Interviewer: The starting design is a nanobody against the catalytic subunit of a bacterial molybdopterin synthase.

The target sequence is: MFEITERPIAVDQMIKAVEHEGNGAVVTFLGVVRAHSKGKAVRYLEYEAYAEMAVPKLSEIGQEIHQRWGLERVAIVHRVGHLEIGETAVAIAVGSPHRSEAFEACHYAIDRIKSFVPVWKKEVWEDGEVWVGREGG

The nanobody starts as: QVKLEESGGGLVQAGRSLRLSCAASEHISSLAAMGWFRQAPGKERESVAVIFLLSGKLSYADSVKGRFTISRDNAKKTLYLQMNSLKPEDTAVYYCAADGFDGSGGYSWGQGTQVTVSS

In silico complex, binder last:
């Protein structure tokens, strides 16, 4: 499951999508909209993506995880559009026989999303706004 | 890394217009996004206008909507900002920025051009 969506992220469905009887661990990462960034009060975020390229690049991250850790149970969903404080912007779920690989693969995934996937974040403050660039979580 | 060079800044009376240009070292069609940002003394750098080059979508800051227009000339490798009905609050250093399509993330920045709007 590798998706760009304008809808709230269904984290329970992502956890189900990575279920396997061989799993000894499932690790999830939730990138959540914070009320403050770099000392500024954030009113909301806006995310923009080019989904036609973003979805294949998310899938490619999944293949990189398979190549490095042998893991096949990976789901990544990024929400786009207007997000309020407390909403989940990005979610990752990794199923693994052992917890070490799940944590490592999950950490790799969020770093790769930030550097590889064409998703941009705008922070809207009380007194301005800025497209901060490609940024995950 | 794309190199960016801004021009067209200067001193202008309120209510008048300026056009900023940003020359890119690479073909604009190979970039994922480009935009204009500004920073006034003692303030954080803020977005003015951004174009998402793959989709063609535009984003303007609320403070400039209806007054500023971002555009491009792919043949000249140039990004423009048309700034109409200028106000003293528009006084800032204006920066051109580009996001390359090479997977590295982050913006490449120009050196900036000063725009000063007198009342």
């Amino acid at each position: 499951m590798f998706e760009i969506t304008e809808r709230p992220i269904a984290v329970d469905q992502m956890i189900k999508a990575v279920e396997h009887e061989g799993n000894g661990a499932v690790v999830t990462f939730l990138g959540v909209v914070r009320a403050h960034s770099k000392g500024k009060a954030v009113r909301y975020l806006e995310y923009e993506a080019y989904a036609e390229m973003a979805v294949p690049k998310l899938s490619e991250i999944g293949q990189e995880i398979h190549q490095r850790w042998g893991l096949e149970r990976v789901a990544i969903v990024h929400r786009v559009g207007h997000l309020e404080i407390g909403e989940t912007a990005v979610a990752i779920a990794v199923g693994s026989p052992h917890r070490s690989e799940a944590f490592e693969a999950c950490h790799y995934a969020i770093d790769r999303i930030k550097s590889f996937v064409p998703v941009w974040k705008k922070e809207v403050w009380e007194d301005g706004e800025v497209w901060v660039g490609r940024e995950g979580g | 890394q794309v190199k960016l060079e801004e021009s067209g800044g200067g001193l202008v009376q309120a209510g008048r217009s300026l056009r900023l240009s940003c020359a890119a070292s690479e073909h604009i069609s190979s970039l994922a996004a480009m935009g204009w940002f500004r920073q006034a003394p003692g303030k954080e750098r803020e977005s003015v206008a951004v174009i998402f080059l793959l989709s063609g979508k535009l984003s303007y800051a609320d403070s400039v909507k209806g007054r500023f227009t971002i555009s491009r000339d792919n043949a000249k490798k140039t990004l423009y900002l048309q700034m109409n009905s200028l106000k003293p609050e528009d006084t800032a250093v204006y920066y051109c920025a580009a996001d390359g399509f090479d997977g590295s993330g982050g913006y490449s920045w120009g050196q900036g051009t000063q725009v000063t709007v007198s009342s």

How does it sit on the target?

Designer: Every structure here is computed, and every effect on binding comes from a model's assessment of the interface, not from measurement. Numbering runs sequentially along each chain, without an antibody scheme.

The binder lies across strands bearing the target's Trp120 and Trp131. Its Ala32 and Ala33 in CDR1 meet Trp120, its Val50 and Ser59 in CDR2 meet Trp131, and its Phe52 touches both. CDR3 runs beside target residues 131 to 134, while the framework's Ser47 makes a backbone hydrogen bond with target Glu129.

Interviewer: With that as the parent sequence, what does Y107I in CDR3 do?

Designer: It ranks far lower. Tyr107 lies along target Trp131, Val132 and Gly133, hydrogen bonding to the backbone of Trp131 and Gly133. With isoleucine, the model cannot place the binder reliably. A branched aliphatic side chain offers neither a flat ring nor a hydrogen bond donor, which may be why.

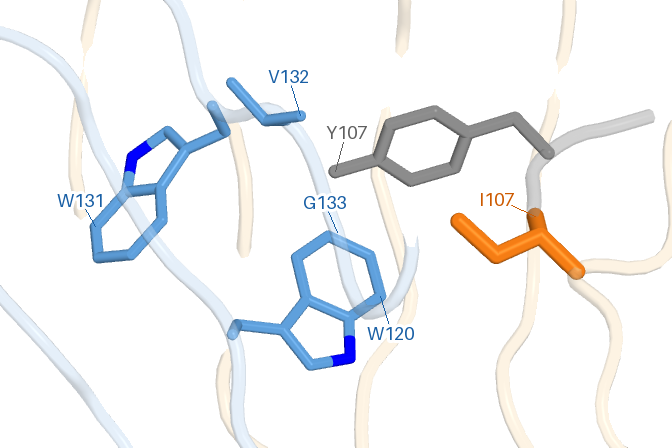
Y107I beside target Trp131, Val132 and Gly133, with the old side chain gray, the new one orange and target residues blue. Each close-up shows one of several predicted models, with close polar atoms joined by dashes; the text follows the consensus of the predictions, so the two can differ.

Interviewer: And F52L, in CDR2?

Designer: That design is predicted to bind much worse. The binder's Phe52 rests against target Glu48, Trp120 and Trp131, and the leucine version has no dependable pose. Leucine is still hydrophobic, but probably cannot span both tryptophans as the ring does.

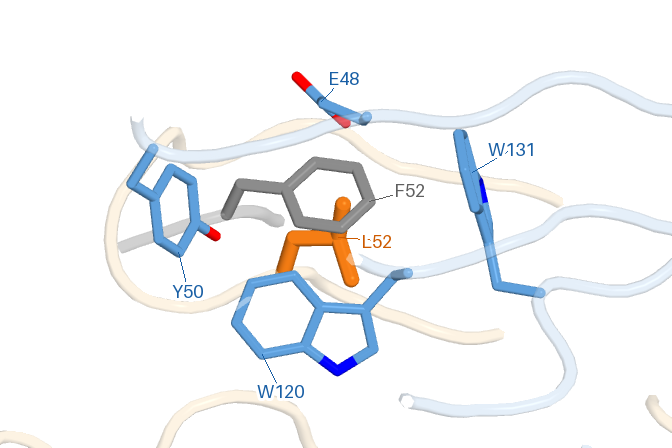
F52L with target Glu48, Tyr50, Trp120 and Trp131.

Interviewer: What about S55L in the same loop?

Designer: It ranks about level, so the parent sequence stays. Ser55 only grazes target Tyr50, whereas leucine contacts both Ala49 and Tyr50. The added contact brings no evident predicted benefit.

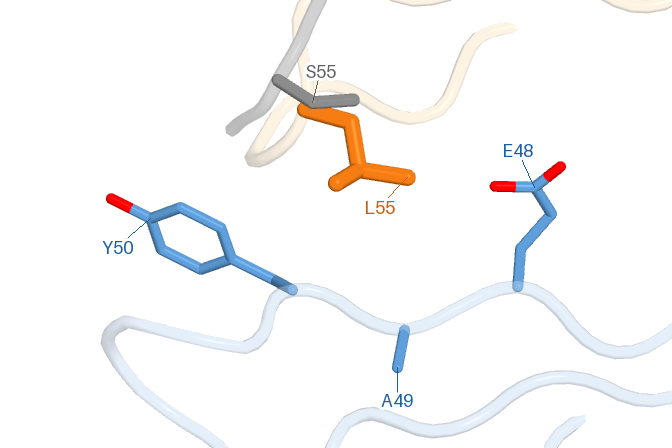
S55L near target Glu48, Ala49 and Tyr50.

Interviewer: How do A32F in CDR1 and F101Y in CDR3 fare together?

Designer: They make a better predicted binder, and both enter the parent sequence. Ala32 touches only Trp120 on the target, while Phe32 also reaches Met53, Pro118 and Arg134. Tyr101 keeps the Met53 contact that Phe101 has, though the binder's Leu54 loses its own. Filling space around position 32 is a plausible explanation, but neither replacement appears alone, so the credit cannot be assigned.

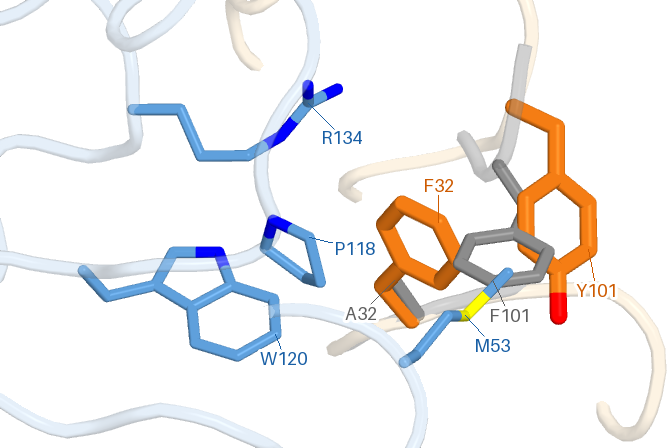
A32F and F101Y with target Met53, Pro118, Trp120 and Arg134.

Interviewer: From there, what happens with F32K plus F52W?

Designer: By the model, that design is far less likely to bind. In the parent sequence, both phenylalanines lean on target Trp120 and the residues around it; the variant cannot be positioned with confidence. Lysine may bring an unwelcome charge near target Arg134, or tryptophan may be too bulky. The pair does not separate those possibilities.

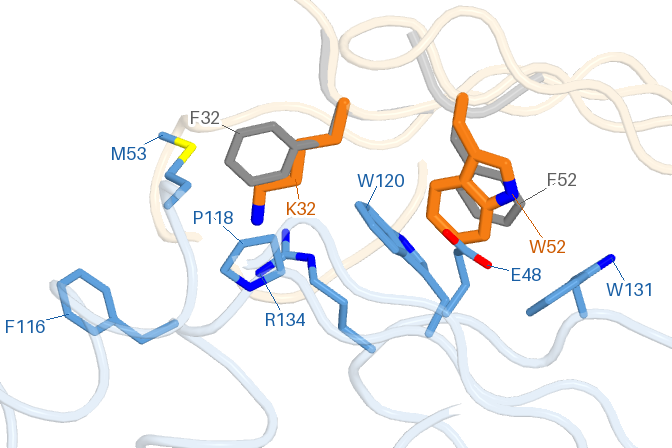
F32K and F52W laid onto the earlier design's pose, with target residues including Met53, Trp120, Trp131 and Arg134.

Interviewer: What does S59G do in CDR2?

Designer: It ranks much lower. Ser59 both touches and hydrogen bonds to target Trp131, and no trustworthy pose emerges with glycine. Losing the hydroxyl could be responsible, as could a more flexible backbone.

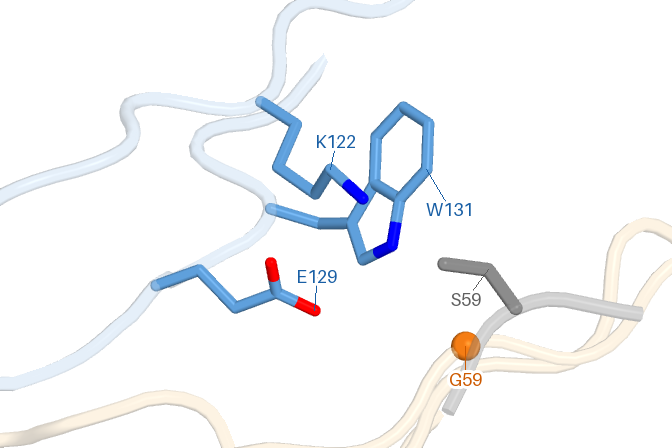
S59G beside target Lys122, Glu129 and Trp131.

Interviewer: And F52L combined with L54Y?

Designer: The result is a far poorer predicted binder. The replacements alter Phe52, against the target's tryptophans, and Leu54, against its Tyr50, leaving the binder's placement uncertain. F52L alone has a similar effect on the starting design, so this says little about tyrosine at 54.

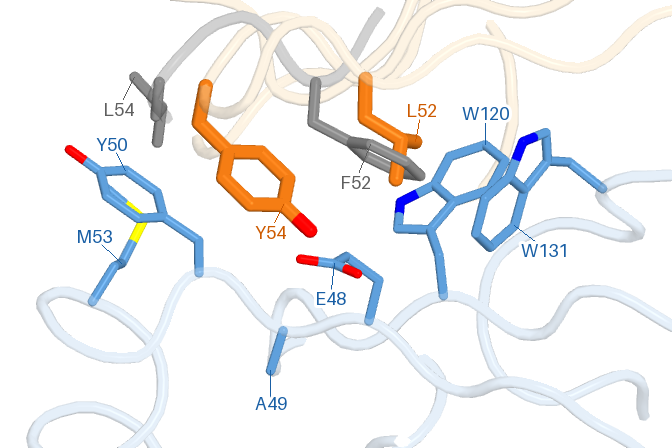
F52L and L54Y with target Tyr50, Met53, Trp120 and Trp131.

Interviewer: How about K57I, also in the binder's CDR2?

Designer: Predicted binding is much worse. The binder's Lys57 lies against target Glu48 and forms a salt bridge with it. Isoleucine has no charge to offer, and the model settles on no convincing arrangement. That suggests the charge pair helps hold the loop on the target.

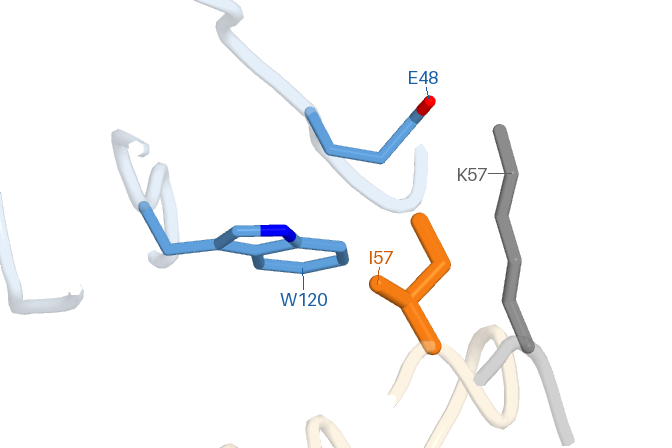
K57I near target Glu48 and Trp120.

Interviewer: Back in CDR3, what comes of Y107W?

Designer: It ranks higher and is carried forward. Trp107 keeps the hydrogen bond to the backbone of target Trp131 and the contact with Gly133, but gives up tyrosine's bond to Gly133 and its contact with Val132. Elsewhere, the binder's Leu54 regains target Met53. These contacts do not clearly explain the gain. Taken with the isoleucine result, it suggests that the position suits an aromatic side chain able to donate a hydrogen bond.

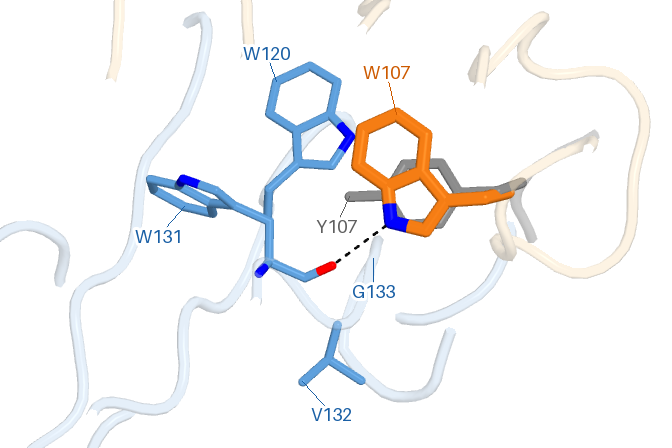
Y107W with target Trp120, Trp131, Val132 and Gly133.

Interviewer: What does F52N do to that parent sequence?

Designer: It makes binding far less likely, by the model, and no reliable pose remains. A small polar amide is presumably a poor substitute for the ring that meets target Trp120 and Trp131.

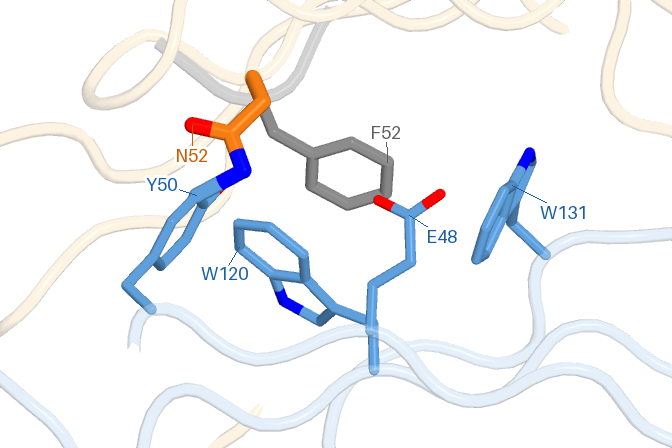
F52N among target Glu48, Tyr50, Trp120 and Trp131.

Interviewer: And D99F, in CDR3?

Designer: This design ranks far lower. Asp99 hydrogen bonds to target Trp120 and forms a salt bridge with Arg134. Phenylalanine sits against Trp120, Gly133 and Arg134 but makes neither polar interaction. The binder's Phe32 and Tyr101 even pick up contacts with target Pro118 and Met53, respectively. Extra packing apparently cannot make up for the carboxylate.

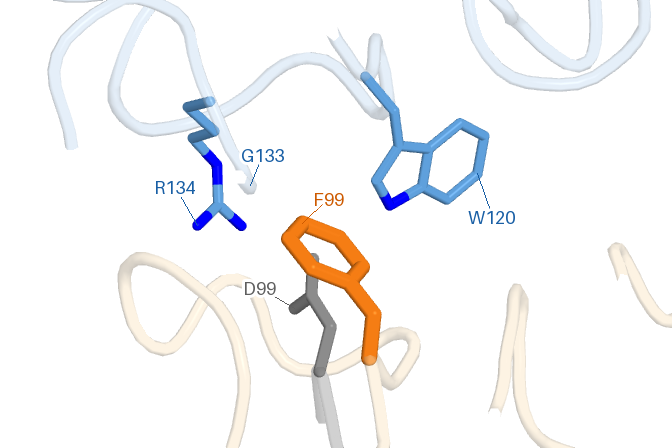
D99F beside target Trp120, Gly133 and Arg134.

Interviewer: What about L54I in CDR2?

Designer: It is predicted to bind better, and joins the parent sequence. Ile54 retains leucine's contacts with target Tyr50 and Met53, and its backbone now hydrogen bonds to Tyr50. The binder's Phe32 also gains a backbone hydrogen bond to Tyr50, plus contacts with that residue and Pro118. Branching closer to the backbone may help both loops settle around the tyrosine.

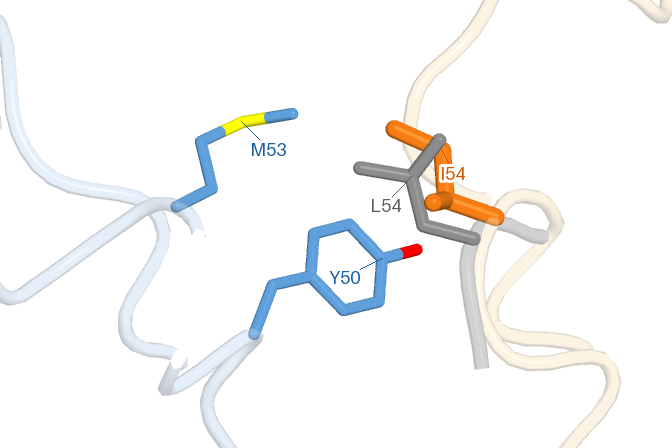
L54I with target Tyr50 and Met53.

Interviewer: Next door, how does S55R fare?

Designer: It is a poorer predicted binder. Ser55 now rests on target Tyr50. Arginine keeps that contact and adds a salt bridge to target Glu52, but the binder's Phe32 loses Pro118. That loss, or the cost of ordering a long side chain, may outweigh the new charge pair.

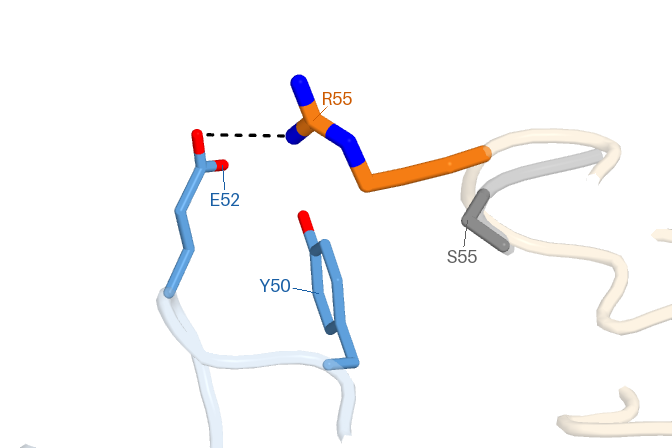
S55R near target Tyr50 and Glu52.

Interviewer: What happens with F52M?

Designer: The design ranks much lower. By this stage the binder's Phe52 touches target Tyr50 as well as Glu48 and the two tryptophans. Methionine yields no credible pose, perhaps because a flexible chain cannot reproduce a rigid, flat surface.

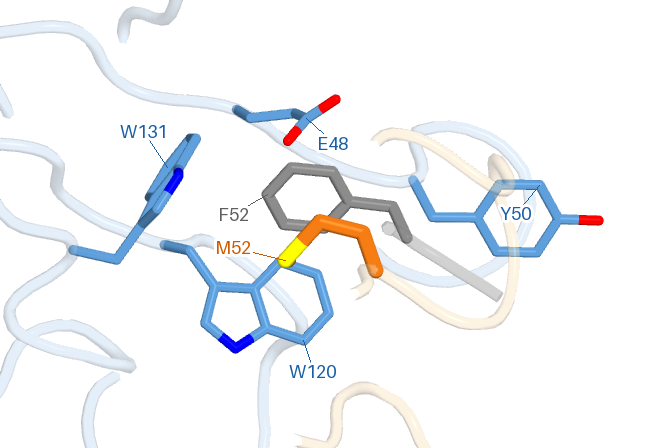
F52M with target Glu48, Tyr50, Trp120 and Trp131.

Interviewer: And S55Y?

Designer: It is predicted to bind worse. Tyrosine contacts target Tyr50 just as serine does, and the backbone of the binder's Phe52 gains a hydrogen bond to that residue. The contacts do not account for the decline.

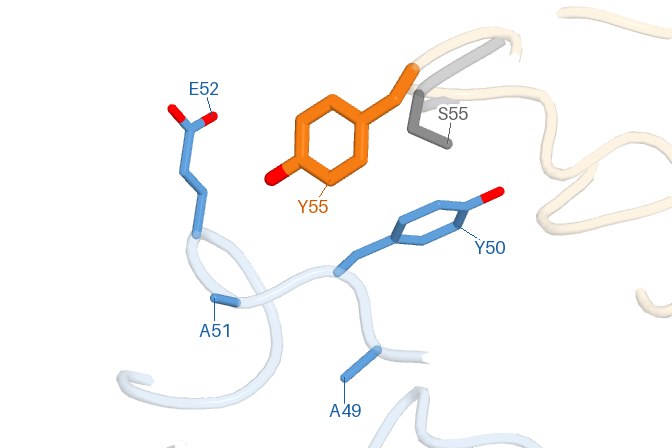
S55Y beside target Ala49, Tyr50, Ala51 and Glu52.

Interviewer: How does F52L do on the current parent sequence?

Designer: It again ranks far lower, with the binder's position unresolved. The replacements adopted around it apparently do not compensate for removing the ring from target Glu48, Tyr50, Trp120 and Trp131.

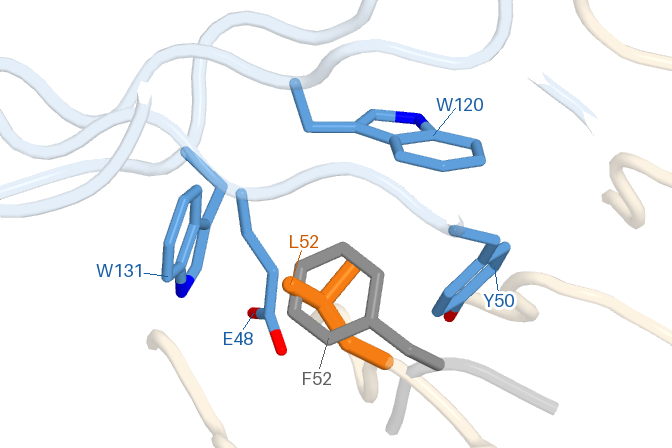
F52L among target Glu48, Tyr50, Trp120 and Trp131.

Interviewer: Which design comes out best overall?

Designer: The one carrying A32F, L54I, F101Y and Y107W. It ranks far higher than the start, and its interface is predicted with confidence. In it, the binder's Tyr101 touches and hydrogen bonds to the target's Lys57, and its Gly105 pairs backbone to backbone with target Arg134.

Its sequence is: QVKLEESGGGLVQAGRSLRLSCAASEHISSLFAMGWFRQAPGKERESVAVIFLISGKLSYADSVKGRFTISRDNAKKTLYLQMNSLKPEDTAVYYCAADGYDGSGGWSWGQGTQVTVSS

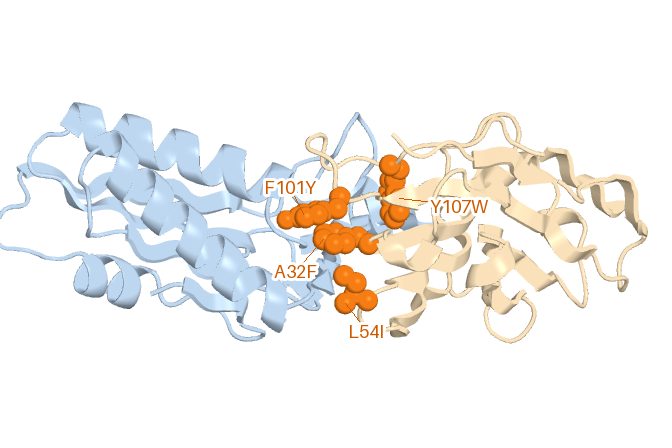
The whole final complex, with the target pale blue, the binder pale orange and side chains that differ from the start as orange spheres.

Interviewer: So what does this target want from a binder?

Designer: The predictions favor aromatic contact around the target's Trp120 and Trp131, supported by specific polar partners. On the binder, that means phenylalanine at 52 and an aromatic hydrogen bond donor at 107, with tryptophan ahead of tyrosine. It also means keeping Lys57 for target Glu48, Ser59 for target Trp131, and Asp99 for target Trp120 and Arg134. Isoleucine is preferred to leucine at 54, beside target Tyr50, while Phe32 and Tyr101 are supported as a pair.

The predictions argue against leucine, methionine or asparagine at 52, isoleucine at 107, glycine at 59, and trading the charges at 57 or 99 for hydrophobic bulk. Position 55 can stay serine: leucine makes no clear difference, and arginine and tyrosine rank lower even though each brings a new polar interaction.